# Fitting a minibinder around a tyrosine on an HxlR-type protein

A tyrosine on a leucine-rich helix was the landmark of the site on this target, an HTH hxlR-type domain-containing protein from the Bacteroidota/Chlorobiota group. All structures and binding effects described here were computed, and none was measured in an experiment.

Target sequence: MENNLNPAHCPAMDTIALIGGRWKVVILHVLSKHARRFGEISVRVPSISRKVLTEQLKELEADGLISRKQYNELPRKVEYALTEYGESLCPLLAYIAAWTKESVHTRLN

Starting minibinder, 81 residues: SPSPAEEARDALLLFRGRPAKALVEHFARRGGSLEELARAMKVIIEILSRKTSNPDVRRQLRSIFEELLEFLRRLAEERAQ

A model of the two together, with the target as the first chain:
């Protein structure tokens, strides 16, 4: 019976698709807290390979959602941060996270 | 990165309009700002429109966005009444 395989029973999954997949939603959520270096993002997105994370960050930068920031500290460090354009997504990202938790408790039955 | 086929599939999911409408309704019922939601949806639609070269897909994305804006406008009117 395939009646309930569609996204209507997982609205959070449909919303994730709007943003371009689960990796981007998680990365943007991580960056909504603080600007972070590559390694700091990597440990907060378990199961993502270094190659995939690099590709995702390049796509997010090309979309104008994040930028690289260089700090004048030693050793020289580069961090990723949300742009103002990317910050416009923060209320929605917070809502998706809350909606996902709610869906686990109410929609699996 | 996702293949062109995966990106096309993701864009087609957006054409259904159902997930975005359900999101708007759920967000509004929780007291969320309709202005913030409209700004976020506009960002998403702009990004997706830039990623497709198919004019039919681009036209459908614009139509979906306009339907969502009309829905938001009606919700705002109901709150003013």
């Amino acid at each position: 019976m395939e009646n309930n395989l569609n996204p209507a029973h997982c609205p959070a999954m449909d919303t994730i698709a709007l943003i371009g997949g689960r990796w981007k939603v998680v990365i943007l959520h991580v960056l909504s807290k603080h600007a972070r270096r590559f390694g700091e993002i990597s440990v907060r997105v378990p199961s993502i390979s270094r190659k995939v994370l690099t590709e995702q960050l390049k796509e997010l930068e090309a979309d104008g959602l994040i930028s690289r920031k260089q700090y004048n500290e030693l050793p020289r460090k580069v961090e990723y941060a949300l742009t103002e354009y990317g910050e416009s997504l923060c209320p929605l990202l917070a809502y998706i996270a809350a909606w996902t938790k709610e869906s686990v408790h109410t929609r699996l039955n | 990165s996702p293949s062109p086929a995966e990106e096309a599939r993701d864009a087609l999911l957006l054409f259904r309009g159902r997930p975005a409408k359900a999101l708007v309704e759920h967000f509004a019922r929780r007291g969320g700002s309709l202005e913030e939601l409209a700004r976020a949806m506009k960002v998403i639609i702009e990004i997706l429109s830039r990623k497709t070269s198919n004019p039919d897909v681009r036209r459908q994305l614009r139509s979906i966005f306009e339907e969502l804006l009309e829905f938001l406008r009606r919700l705002a009117e109901e709150r003013a009444q």

That tyrosine, target Y95, lay against L23, H26, F27 and R30 of the binder's first helix. The binder's second helix ran across target P91, L92, L89 and Y85 toward D63, while target D14 and L18 formed another side of the site. Each trial made one or more swaps in the current lead, the best binder up to that point.

## The faces of the two helices

Trial 1 combined R16E and R18A, and predicted affinity for the target decreased. Neither binder arginine had held a steady contact, and the variant could not be placed reliably, so the contacts left the loss unexplained.

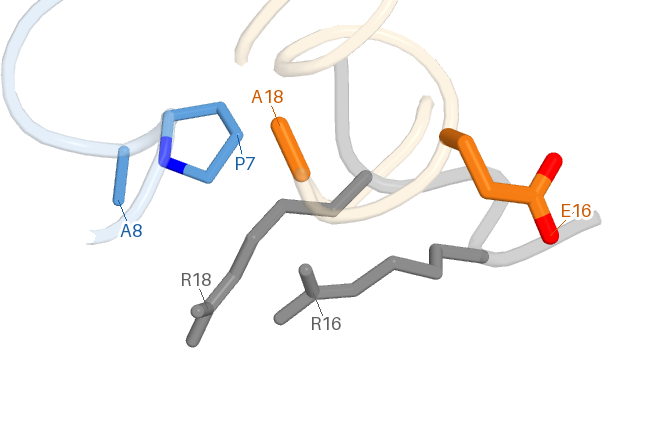
R16E and R18A overlaid on the earlier pose near target P7 and A8, with old side chains gray, new ones orange and target residues blue. Here and below, any dashes link polar atoms that lie close in one sampled model; the text counts only contacts that most of the models share.

In trial 2, adding D10F and H26M was expected to weaken binding. Binder D10 had no lasting partner, but H26 had hydrogen-bonded to target Y95 and rested against both it and W99. Methionine lacks histidine's polar ring, a plausible cost, although the swaps were not separated and no dependable pose emerged.

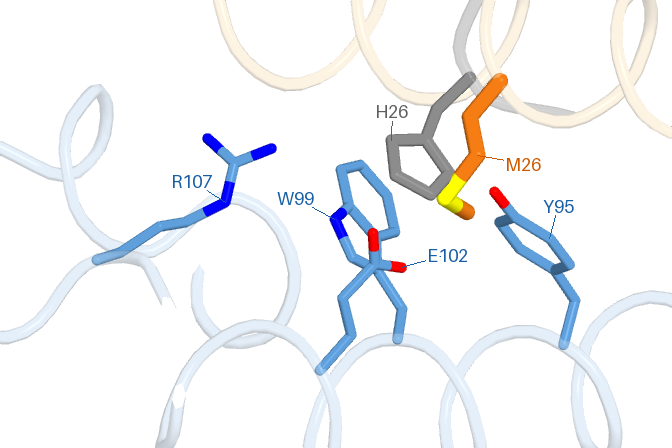
H26M overlaid on the earlier pose beside target Y95, W99 and E102.

Trial 3 carried P2H, V43L and E46F, and was modelled to bind far worse than the current lead. Binder P2 had made no steady contact, V43 had fitted against target Y85 and L89, and E46 had hydrogen-bonded to that tyrosine. Phenylalanine cannot make this bond and leucine may have crowded the valine's space, but the variant's placement was too uncertain to tell.

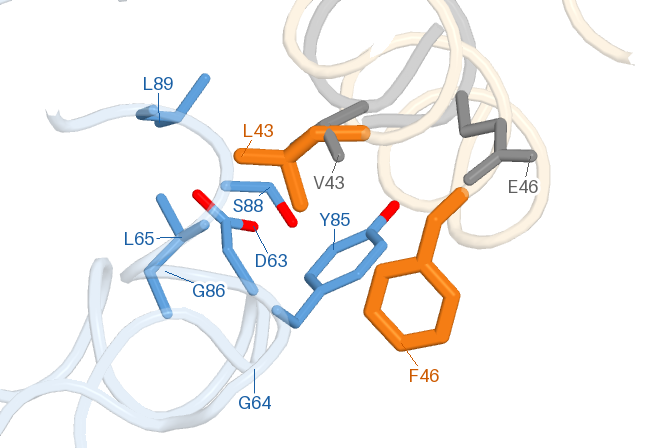
V43L and E46F overlaid on the earlier pose near target Y85, S88 and L89.

Introducing L14I, F27I and I47Y in trial 4 lowered computed affinity. Binder L14 had touched target L18, F27 had met target Y95, and I47 had nestled among target D63, L65 and Y85. No reliable complex resulted, perhaps because position 27 lost a ring or position 47 gained a bulky one.

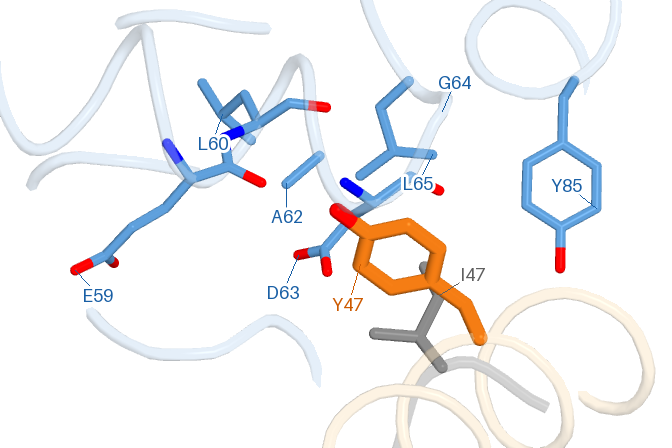
I47Y overlaid on the earlier pose among target D63, L65 and Y85.

## The first helix and the adjoining loop

With P19A in trial 5, predicted affinity rose far above that of the current lead, still the starting design. The proline had leaned on target D14, whereas the alanine met target L18, and the pose shifted. Binder L23 now reached target I96, and binder V24 and F27 reached target L92. Binder L14 and I44 left target L18, while binder K51 moved away from the like charge of target K24.

Proline lacks a backbone NH and constrains a helix, so alanine may have let the first helix settle more closely onto the hydrophobic surface. This variant became the current lead.

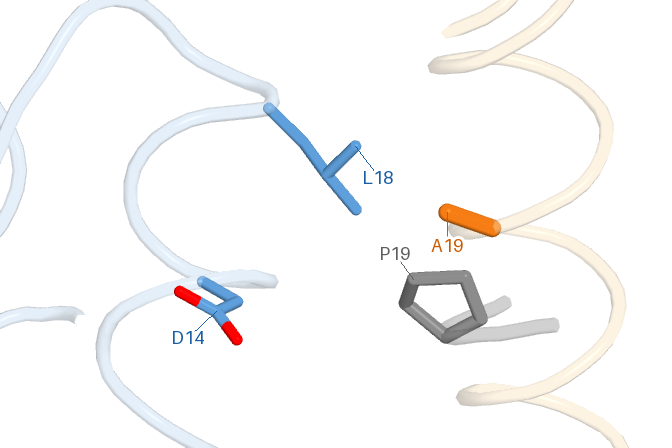
P19A with target D14 and L18.

Trial 6 brought G17A, G32A and A38G together, and modelled affinity increased. In the binder's loop, G32 had only grazed target Y95, but A32 packed against it. Binder positions 17 and 38 had no steady contacts before or after. Binder E36 gained a hydrogen bond to target Y95, and binder A20 met target L18. The extra methyl at position 32 plausibly helped enclose the tyrosine, though its share was not isolated. All three swaps were carried forward.

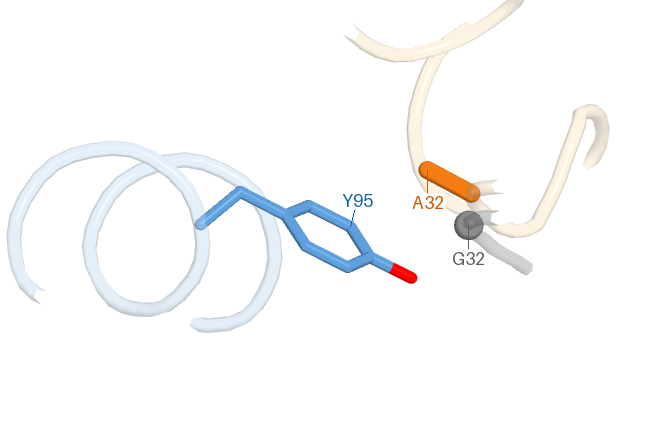
G32A beside target Y95.

## Around target L18 and Y85

In trial 7, adding L48E was predicted to make binding much weaker. Binder L48, on the second helix, had only brushed target L18, and the variant had no trustworthy pose. Such a marginal contact did not account for so large a loss.

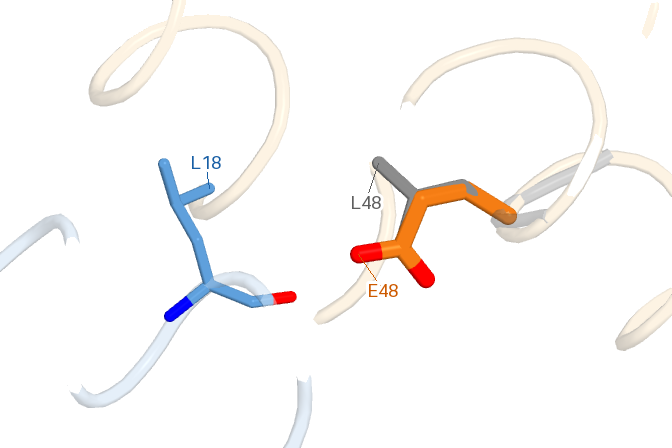
L48E overlaid on the earlier pose near target L18.

Trial 8 paired E46D with L48E and was computed to bind worse than the current lead. Binder D46 kept the hydrogen bond and packing with target Y85, and E48 lay against target L18. However, binder I47 lost target Y85, and binder K51 lost its salt bridge to target D63, suggesting a less snug second helix. The setback was milder than with L48E alone, so the shorter acid could not simply be blamed.

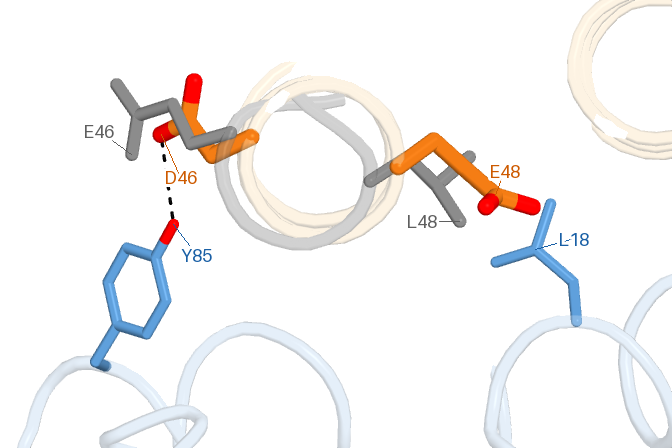
E46D and L48E with target Y85 and L18.

Introducing R16E and A32G in trial 9 reduced predicted affinity. In the current lead, binder R16 packed against target A17 and L18 and hydrogen-bonded to that alanine's backbone, whereas glutamate only skimmed them. Glycine at binder position 32 likewise gave up most contact with target Y95. Either loss could have mattered, since glutamate lacks arginine's reach and donor groups, and glycine has no methyl to offer a ring.

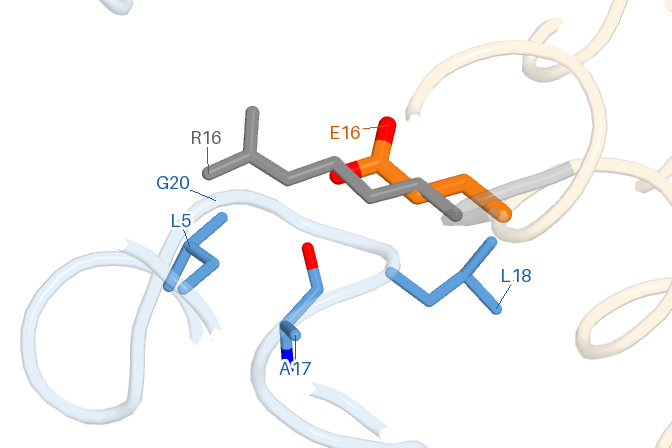
R16E near target A17, L18 and G20.

With L48E and S49I in trial 10, expected affinity climbed above that of the current lead. Binder E48 packed against target L18, presumably through its methylene groups, while position 49 had no steady contact as serine or isoleucine. Binder R16 and A19 gained target D14, and binder A20 moved from target L18 to T15. Binder L23 lost target T15, and binder R50 lost a hydrogen bond to target Y85.

Only S49I distinguished this variant from trial 7, so it made the difference when E48 was present. It may have acted indirectly by steadying the binder's helices. Both swaps entered the current lead.

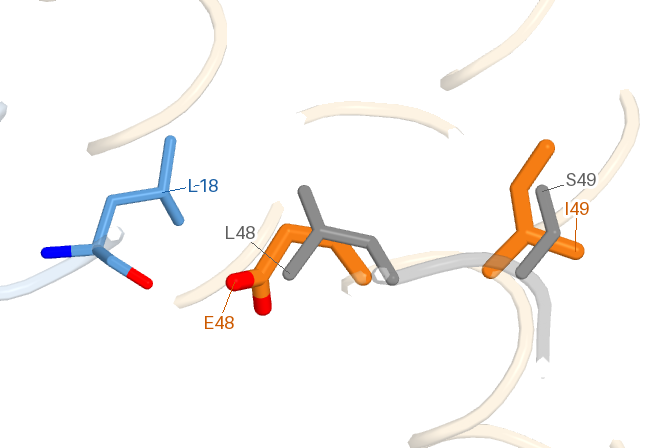
L48E and S49I with target L18.

## The aromatic patch and its flanks

Trial 11 tested L37Y, and predicted affinity fell sharply. Binder L37, on the second helix, had pressed against target Y95, and the variant could not be positioned with confidence. A rigid, hydroxyl-bearing ring was probably a poor fit for the leucine's space.

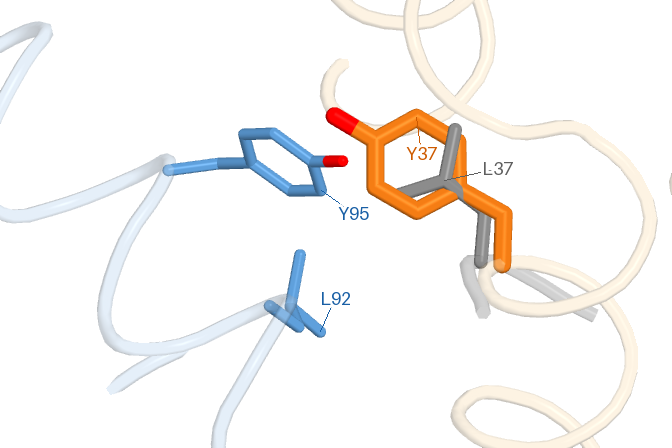
L37Y overlaid on the earlier pose beside target L92 and Y95.

In trial 12, adding F27L and K42R was expected to weaken binding greatly. Binder F27 had spanned target L92, Y95, I96 and W99, but leucine retained only the two aromatic partners. Binder V24 also lost target L92, and new contacts from binder L23 to target T15 and binder H26 to target W99 did not compensate. Position 42 had no steady contact either way, making the missing phenyl ring the likelier, though unproven, cause.

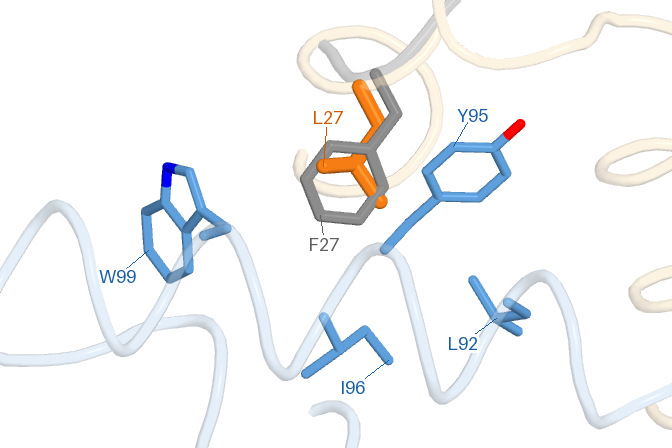
F27L among target L92, Y95, I96 and W99.

Trial 13, with E46I and E48W, was modelled to bind far worse than the current lead. Isoleucine lost the hydrogen bond to target Y85 and scarcely reached it, while tryptophan still lay against target L18. Binder R16 traded packing on target D14 and L18 for a backbone hydrogen bond to target A17, and binder A20 slid from target T15 to L18. The lost tyrosine bond, the added bulk or both may have been responsible.

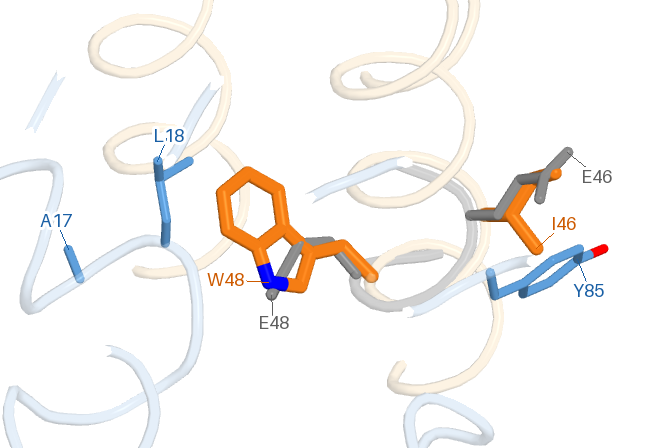
E46I and E48W with target A17, L18 and Y85.

Introducing R30M and I47E in trial 14 cut computed affinity severely. Binder R30 had formed a salt bridge with target E102, which methionine cannot do. Replacing binder I47 would also put an acid beside target D63 and the nonpolar L65. Both changes looked unfavorable, but there was no credible pose in which to examine them.

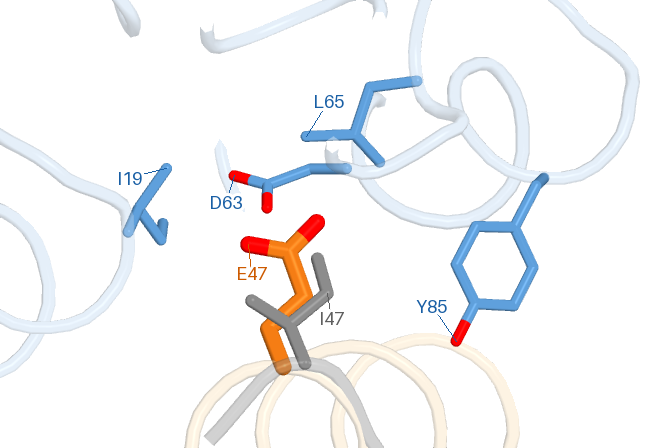
I47E overlaid on the earlier pose among target I19, D63, L65 and Y85.

With F27L, E36Y and V43M in trial 15, predicted affinity sank far below that of the current lead. Besides shrinking binder F27, this replaced E36, which had rested on target P91 and hydrogen-bonded to target Y95, and V43, which had fitted against target Y85 and L89. The binding mode was unresolved, and any of the three could have contributed.

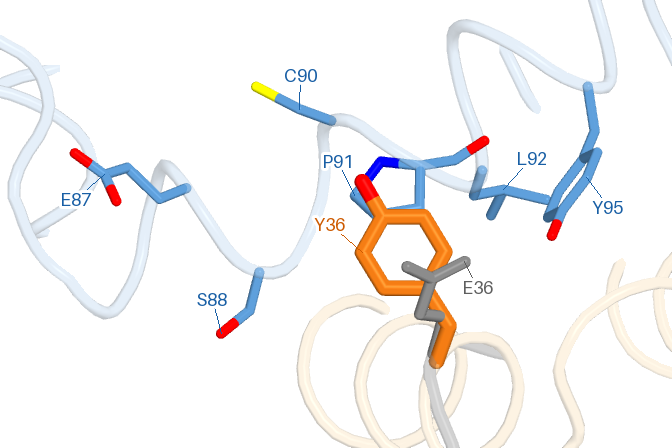
E36Y overlaid on the earlier pose near target P91, L92 and Y95.

## The edge along target D14 and L18

Trial 16 combined A19P, G38A and E48L, and modelled affinity decreased. Binder A19 and E48 had touched target D14 and L18 respectively, but none of the three restored residues held a steady contact. The salt bridge from binder R30 to target E102 disappeared, as did packing between binder I44 and target L18. A cost from proline would agree with trial 5, although it was not isolated here.

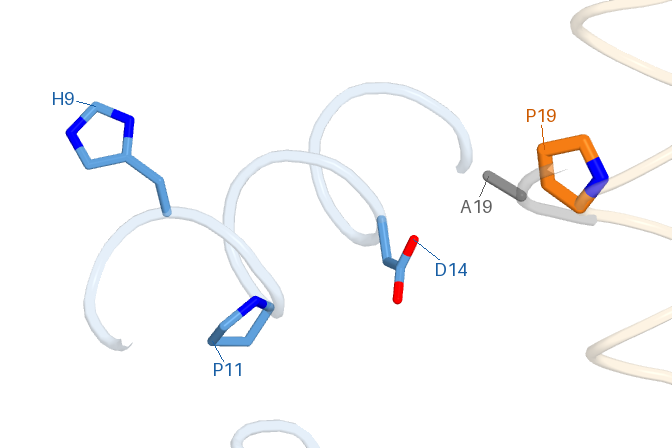
A19P near target H9, P11 and D14.

In trial 17, adding L13H was predicted to loosen binding. Binder L13, on the first helix, had lightly touched target L18, and histidine kept no steady contact. Binder R16 and A19 lost target D14 and binder A20 lost target T15, although binder R50 regained its hydrogen bond to target Y85. The leucine may have helped seat this stretch of helix in a way the more polar histidine could not.

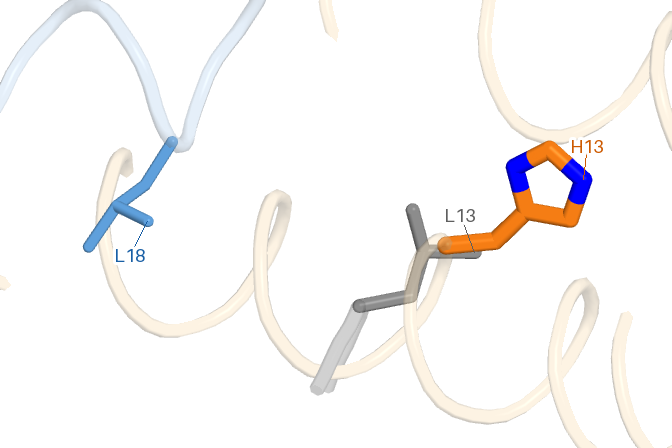
L13H near target L18.

## The whole interface

The best design came from trial 10. It carried G17A, P19A, G32A, A38G, L48E and S49I, and was predicted to bind far better than the start, with a confidently modelled interface.

Final sequence: SPSPAEEARDALLLFRARAAKALVEHFARRGASLEELGRAMKVIIEIEIRKTSNPDVRRQLRSIFEELLEFLRRLAEERAQ

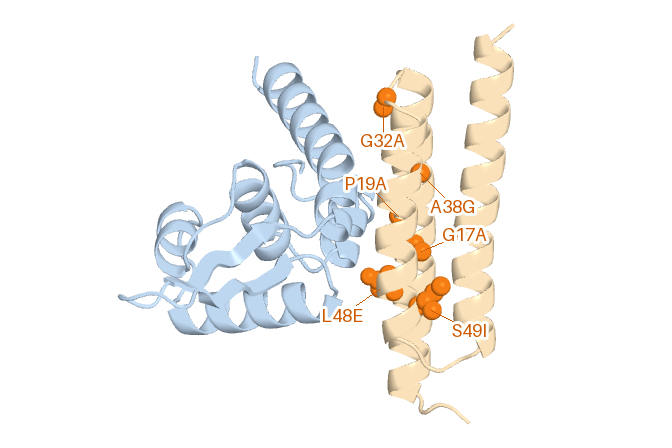
The final complex, with the target pale blue, the binder pale orange and side chains that differ from the start as orange spheres.

The predictions favored a close hydrophobic fit around target L92, Y95, I96 and W99. The binder supplied phenylalanine at 27, leucine at 37 and alanine at 32, supported by L23 and V24, while its compact aliphatic A40, V43, I44 and I47 covered the surface toward target Y85 and L65. Polar partners lined the rim, with binder acids at 36 and 46 for the two target tyrosines and arginine at 30 for target E102. Beside target D14 and L18, the preferred binder had alanine at 19, arginine at 16 and leucine at 13. Glutamate at 48 was favored only alongside isoleucine at 49.

The clearest things to avoid, each shown by a single swap, were proline at 19, tyrosine at 37, histidine at 13 and L48E on its own. With less certainty, because those swaps came in groups, the predictions also disfavored shrinking binder F27, enlarging V43, removing the rim's polar partners, and placing an acid or a large ring at 47.